The target is a bacterial ABM domain-containing protein.

Target sequence: MLSLTVNLQVKPGHLENFLDAIKTNAERSFTDEPGCHYFDVSQDIDDDHHFMFFELYDDRDAVEDHRNAPHFKQWRKAVAEHVVPGSQKSVLAHRVFHHQ

Starting minibinder: NPITEEEVMALIKKAIDMEDELEKLAKELEKSGDPNAEKVKKAVKEMDKIVKAIDEILFEFQFH

A model of the two together, with the target as the first chain:
């Protein structure tokens, strides 16, 4: 299992459009990608424009399938429109512990 | 000067916008039975390769 942790900053005035886009990407990832097992979207309680994602994939091939999905392409376009350039930091990691 | 993440984000948005317009045209031509639908579908596939190539560059900026 590989976890993907994302941190990013949304542009001023773009919250509603961003939320619409990430809801679609998260739902399509979970429903249409057999290798995606979790997709949580969190909003920082101290900065309402700071968002964090926690995603789970089978392996690197599942991550590649995610990157090749039609909904991911539309997500890339939304990031270009609504996310502050340079603010996205993503870390791919091995899952060391988990609850079933 | 090295390319910036902002410049790559602008490029991928333009490339995806172009692909979306080609897909729309392909669907319209297919609906009307126009034989050019297949040529436009082929152009969509080539554009998708370009989008994926730009995405590999953007990956370098965002993953650690």
């Amino acid at each position: 299992m590989l976890s993907l942790t994302v941190n990013l900053q949304v542009k001023p005035g773009h919250l509603e459009n961003f939320l619409d886009a990430i809801k679609t990407n998260a739902e399509r990832s979970f429903t249409d990608e057999p290798g995606c097992h979790y997709f949580d979207v969190s909003q920082d309680i101290d900065d309402d424009h700071h968002f964090m994602f926690f995603e789970l994939y089978d392996d690197r091939d599942a991550v590649e399938d995610h990157r090749n999905a039609p909904h991911f392409k539309q997500w890339r376009k939304a990031v270009a429109e609504h996310v502050v350039p340079g603010s996205q930091k993503s870390v791919l990691a091995h899952r060391v512990f988990h609850h079933q | 000067n090295p390319i910036t993440e902002e410049e790559v984000m602008a490029l991928i948005k333009k490339a995806i916008d172009m692909e979306d317009e080609l897909e729309k045209l392909a669907k319209e031509l297919e609906k009307s039975g126009d034989p050019n639908a297949e040529k436009v579908k082929k152009a969509v596939k080539e554009m998708d390769k370009i989008v994926k190539a730009i995405d590999e560059i953007l990956f370098e900026f965002q993953f650690h």

Nothing here is measured: all structures and effects on binding are computed predictions.

Problem: What does aspartate in place of Glu6 do to the starting binder?

Solution: Predicted affinity falls. Both side chains reach from the first helix to the target's Pro85, so the contacts do not explain the loss. The starting design remains the running best.

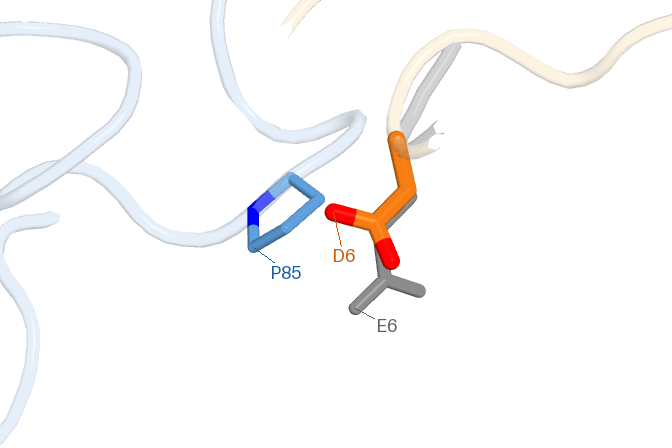
Aspartate in place of Glu6 by the target's Pro85, with the old side chain gray, the new orange and target residues blue. Dashes in these pictures mark polar contacts in a single prediction; some don't hold up in repeat predictions, and the text doesn't count them.

Problem: How about valine in place of Glu6, with aspartate in place of Glu19?

Solution: This variant is a poorer predicted binder. Val6 still meets the target's Pro85, while the shorter Asp19 keeps a salt bridge to the target's Lys73 but stops lying against it. New links from the binder's Lys52 to the target's Glu64 and Asn68 do not compensate. Either replacement could be responsible.

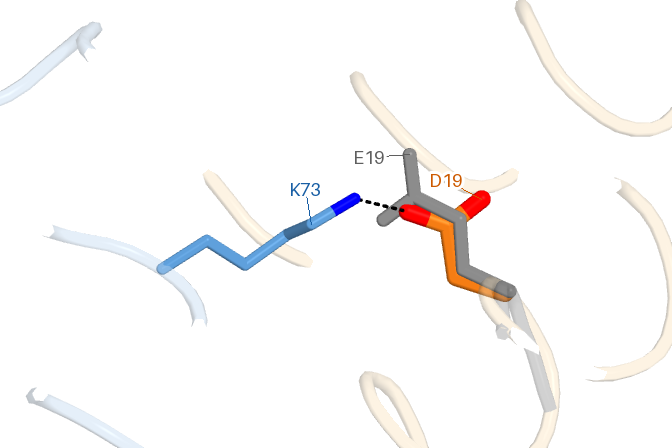
Aspartate in place of Glu19, beside the target's Lys73.

Problem: What if the second helix takes glutamate in place of Leu58 and threonine in place of Gln62?

Solution: Computed binding goes down sharply. Originally, Leu58 rests against the target's Arg76, and Gln62 hydrogen-bonds to the target's Arg76 and Qln88. The variant cannot be placed reliably, so disruption of this patch is only an inference.

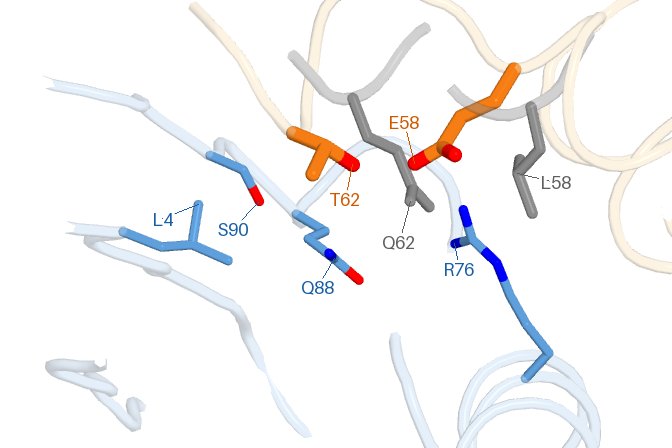
Glutamate in place of Leu58 and threonine in place of Gln62, overlaid on the earlier pose near the target's Arg76, Gln88 and Ser90.

Problem: How does asparagine in place of Gln62 fare?

Solution: Predicted binding is about the same. The shorter amide loses the hydrogen bond to the target's Gln88 but keeps its bonds to Arg76 and the Ser90 backbone, suggesting that the lost bond is dispensable. Gln62 stays.

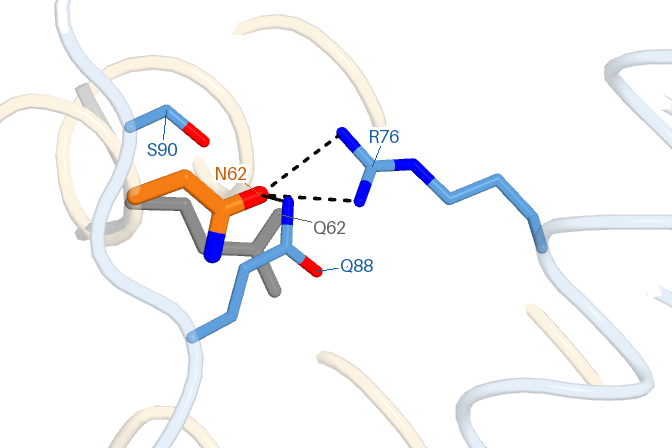
Asparagine in place of Gln62, with the target's Arg76, Gln88 and Ser90.

Problem: What follows from serine in place of Glu23?

Solution: Predicted affinity hardly moves, and Glu23 is retained. Neither side chain at this first-helix position holds a lasting contact with the target.

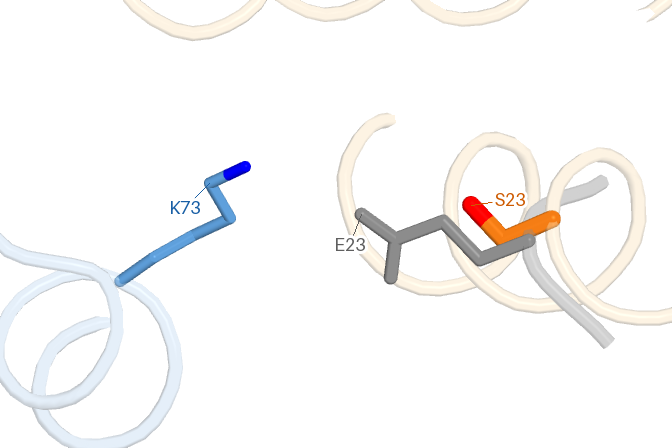
Serine in place of Glu23, near the target's Lys73.

Problem: What about the binder's ends, with serine in place of Asn1 and lysine in place of His64?

Solution: Computed binding stays level, and neither is kept. Position 1 has no stable contact either way. His64 leans on the target's Lys89 and pairs backbones with its Ser90, whereas Lys64 only grazes Ser90, so those terminal contacts seem to matter little.

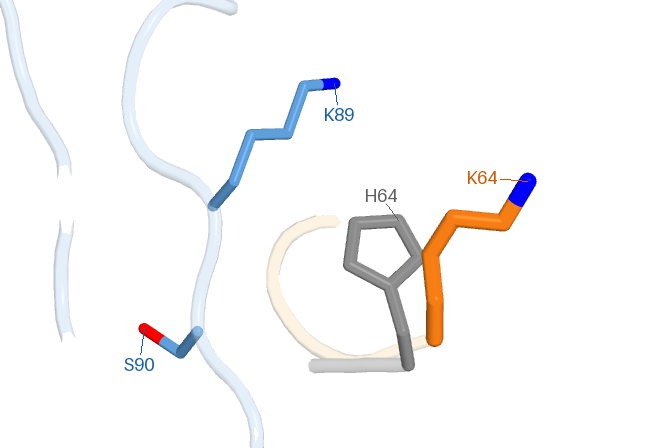
Lysine in place of His64, by the target's Lys89 and Ser90.

Problem: How does the binder respond to serine in place of Glu5 and threonine in place of Asp48?

Solution: Predicted binding is far weaker. Glu5 only brushes the target's Gly86, but Asp48, on the second helix, forms a salt bridge with the target's Lys73. Losing that charge pair is a plausible cause, although the replacements come together and the variant's placement is uncertain.

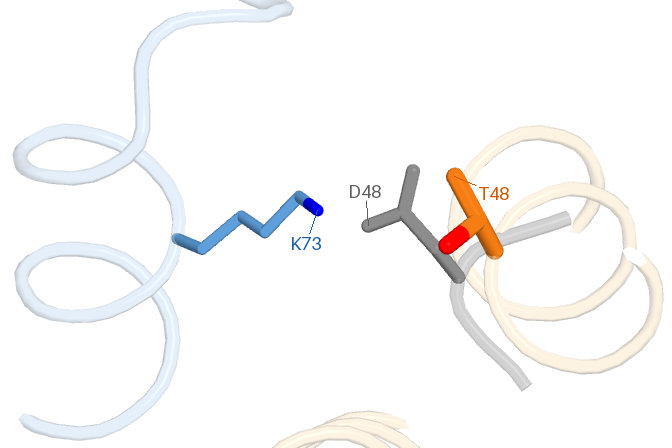
Threonine in place of Asp48, with the target's Lys73.

Problem: What comes of isoleucine in place of Lys13 and serine in place of Glu19?

Solution: Predicted affinity rises, making this variant the running best. Ile13 gives up a salt bridge to the target's Glu81 but still nestles against Lys77, Ala80 and Glu81, whose carbon-rich portions may suit a nonpolar neighbor. Ser19 hydrogen-bonds to the target's Lys73, and the binder's Glu23 takes over the salt bridge. The binder's Glu5 and Lys52 also gain links to the target's Gly86 and Glu64, while its Asp20 and Gln62 lose polar links to the target's Lys77 and Gln88. Neither replacement can be credited alone.

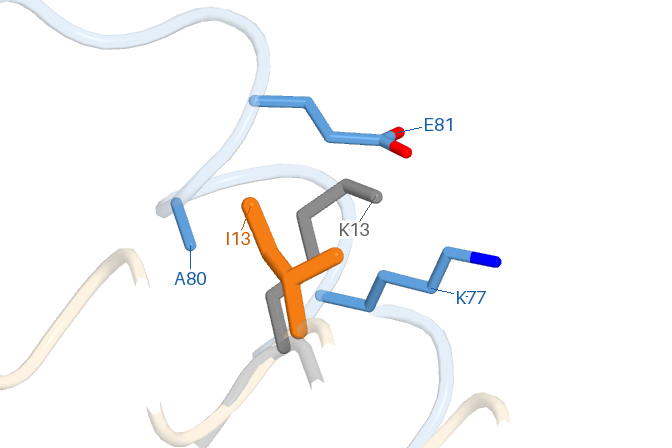
Isoleucine in place of Lys13, among the target's Lys77, Ala80 and Glu81.

Problem: What happens with tyrosine in place of Phe59 and methionine in place of Phe63?

Solution: The pair is computed to be favorable, and both are carried forward. Tyr59 lies against the target's Arg67, as phenylalanine does. In the binder's tail, Met63 keeps contact with the target's Leu4 and Ser90 and adds Leu92, while neighboring His64 now meets the target's Val91. Flexible methionine may fit these strands better, though its contribution is not isolated.

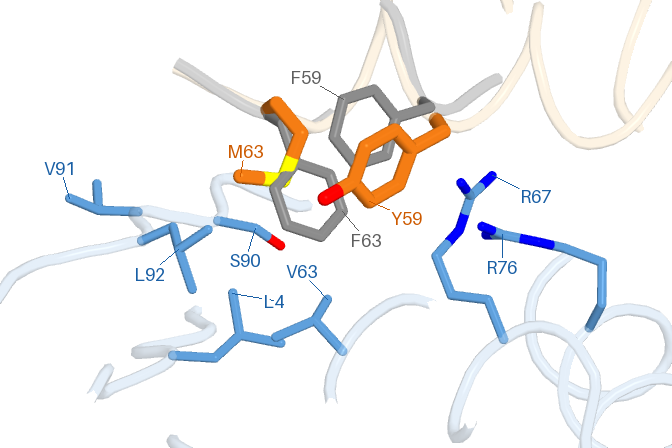
Tyrosine in place of Phe59 and methionine in place of Phe63, with the target's Leu4, Arg67, Ser90 and Leu92.

Problem: What is the effect of arginine in place of Met9?

Solution: Predicted affinity falls steeply. Met9, on the first helix, sits against the target's nonpolar Val79, Ala80 and Pro85. Arginine hydrogen-bonds to the target's backbone at Val79, Ala80 and Val83, but that probably cannot repay the cost of drawing a charge out of water.

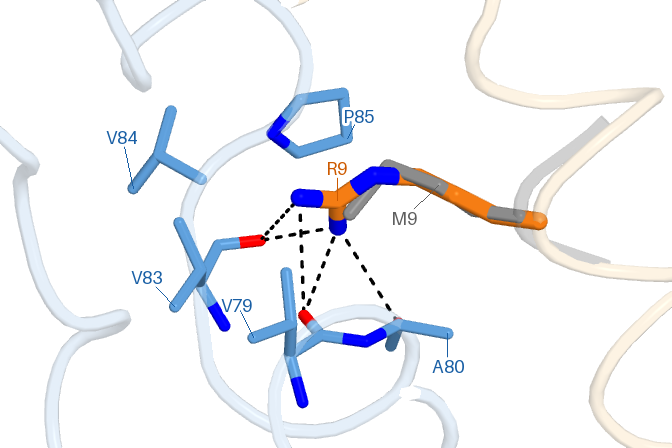
Arginine in place of Met9, by the target's Val79, Ala80, Val83 and Pro85.

Problem: And glutamate in place of Gln62?

Solution: Predicted binding is essentially unchanged, so Gln62 remains. The hydrogen bond to the target's Arg76 becomes a salt bridge, and the Gln88 and Ser90 contacts persist. The added charge apparently brings no net benefit.

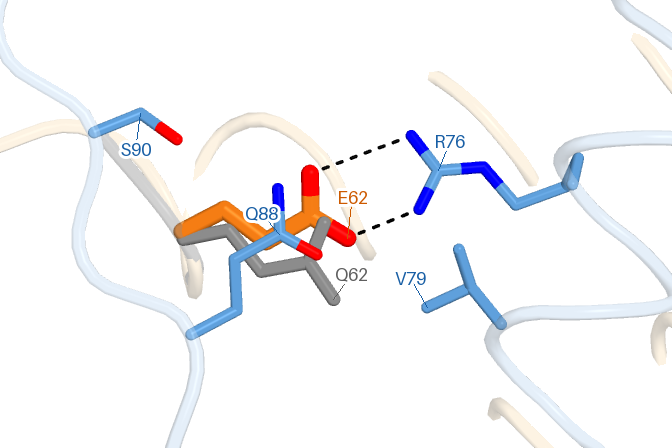
Glutamate in place of Gln62, beside the target's Arg76, Gln88 and Ser90.

Problem: How does a variant with arginine in place of both Met9 and Lys52 compare?

Solution: It is a much poorer predicted binder. Arg9 again occupies the nonpolar patch, this time close to the target's positive Lys11. Arg52 preserves lysine's links to the target's Glu64 and Asn68 but approaches the like-charged Arg67. Given its effect alone, Arg9 is the likelier cause.

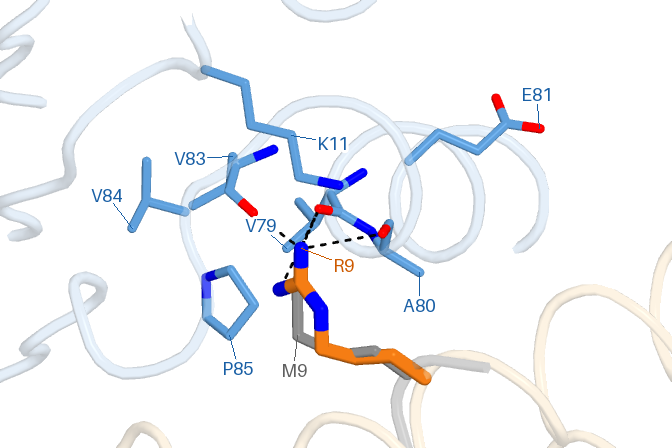
Arginine in place of Met9, with the target's Lys11, Val79, Ala80 and Pro85.

Problem: What does valine in place of Ile16 do?

Solution: Computed binding goes up, and this becomes the running best. One carbon smaller, valine touches the same target residues, Lys73 and Lys77. The binder's Gln62 regains its hydrogen bond to the target's Gln88, while the binder's Val51 leaves Lys73. The helices may settle more comfortably, but the contacts give no clear explanation.

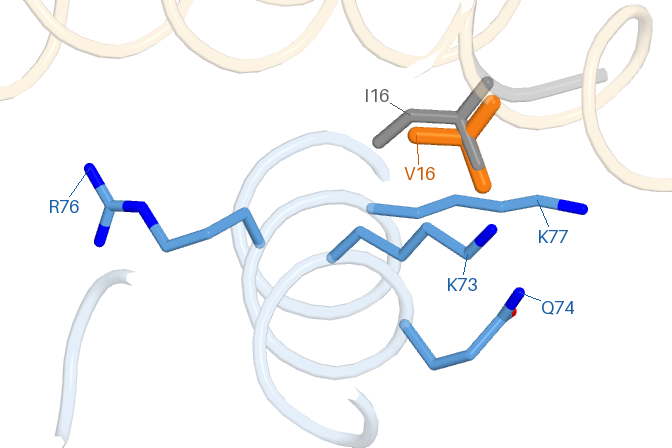
Valine in place of Ile16, near the target's Lys73 and Lys77.

Problem: Where do serine in place of Asn1 and arginine in place of Lys52 lead?

Solution: Predicted affinity holds about steady, and neither is adopted. Position 1 still has no lasting contact. Arg52 keeps the links to the target's Glu64 and Asn68 and rests against Arg67 despite their like charges. This tolerance further implicates Arg9 in the earlier pairing.

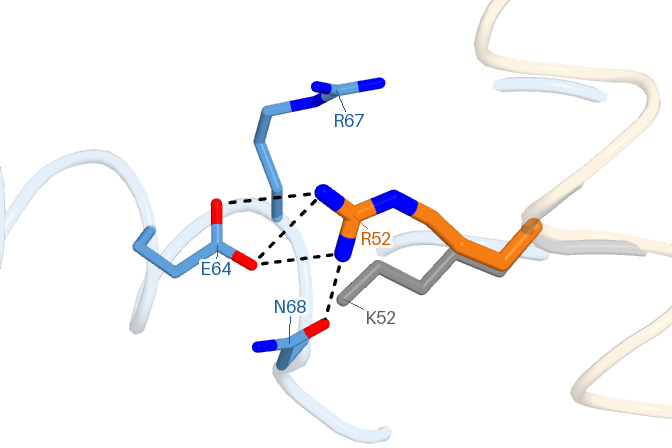
Arginine in place of Lys52, with the target's Glu64, Arg67 and Asn68.

Problem: What results from arginine in place of Met9 plus glutamate in place of Gln62?

Solution: The combination is computed to be strongly unfavorable. Glu62 forms its salt bridge to the target's Arg76, while Arg9 bonds to the target's backbone and again nears its Lys11. Since Glu62 alone makes little difference, the charge at position 9 is probably responsible.

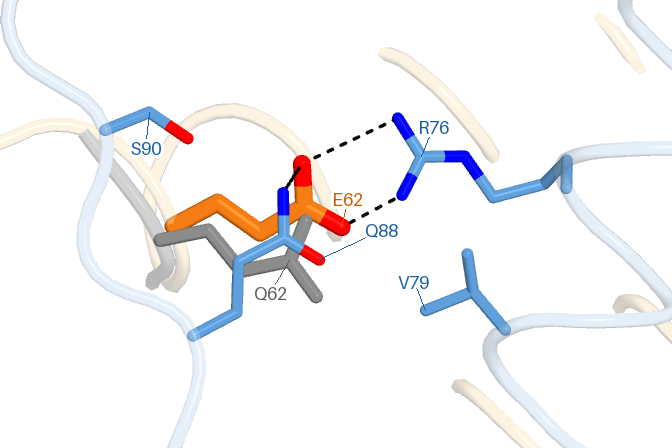
Glutamate in place of Gln62, near the target's Arg76, Gln88 and Ser90.

Problem: How does asparagine in place of Asp20 turn out?

Solution: Computed binding barely changes, and Asp20 stays. Both side chains hydrogen-bond to the target's Gln74, which needs no charge, and the running best already lacks the salt bridge from Asp20 to the target's Lys77.

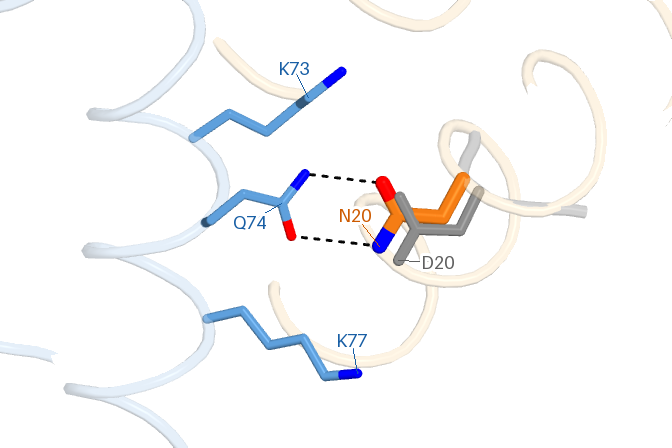
Asparagine in place of Asp20, by the target's Lys73, Gln74 and Lys77.

The overall best carries Ile13, Val16, Ser19, Tyr59 and Met63, and its predicted binding is far stronger than the starting design's.

Final sequence: NPITEEEVMALIIKAVDMSDELEKLAKELEKSGDPNAEKVKKAVKEMDKIVKAIDEILYEFQMH

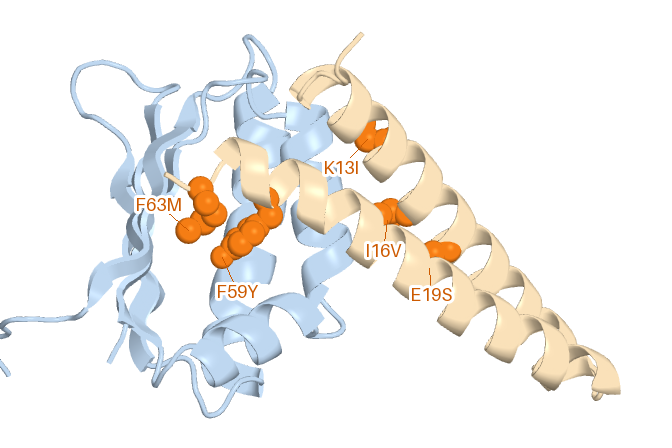
The final complex, with the target pale blue, the binder pale orange and the replaced side chains as orange spheres.

Against this target, the predictions favor nonpolar side chains along the binder's first helix: methionine at 9, valine over isoleucine at 16, and isoleucine at 13 when accompanied by serine at 19. Around these, the binder's acidic Asp17, Glu23, Asp48, Asp55 and Glu56 meet the target's basic Arg67, Lys73, Arg76 and Lys77. Near the tail, the predictions favor Tyr59 together with Met63, which reaches the target's strand leucines. Position 62 accepts glutamine, asparagine or glutamate, each bonding to the target's Arg76 and Ser90 backbone.

Above all, the predictions argue against arginine at 9. They also disfavor aspartate at 6 and the paired replacements at 6 and 19, at 5 and 48, and at 58 and 62, where the individual costs remain unresolved.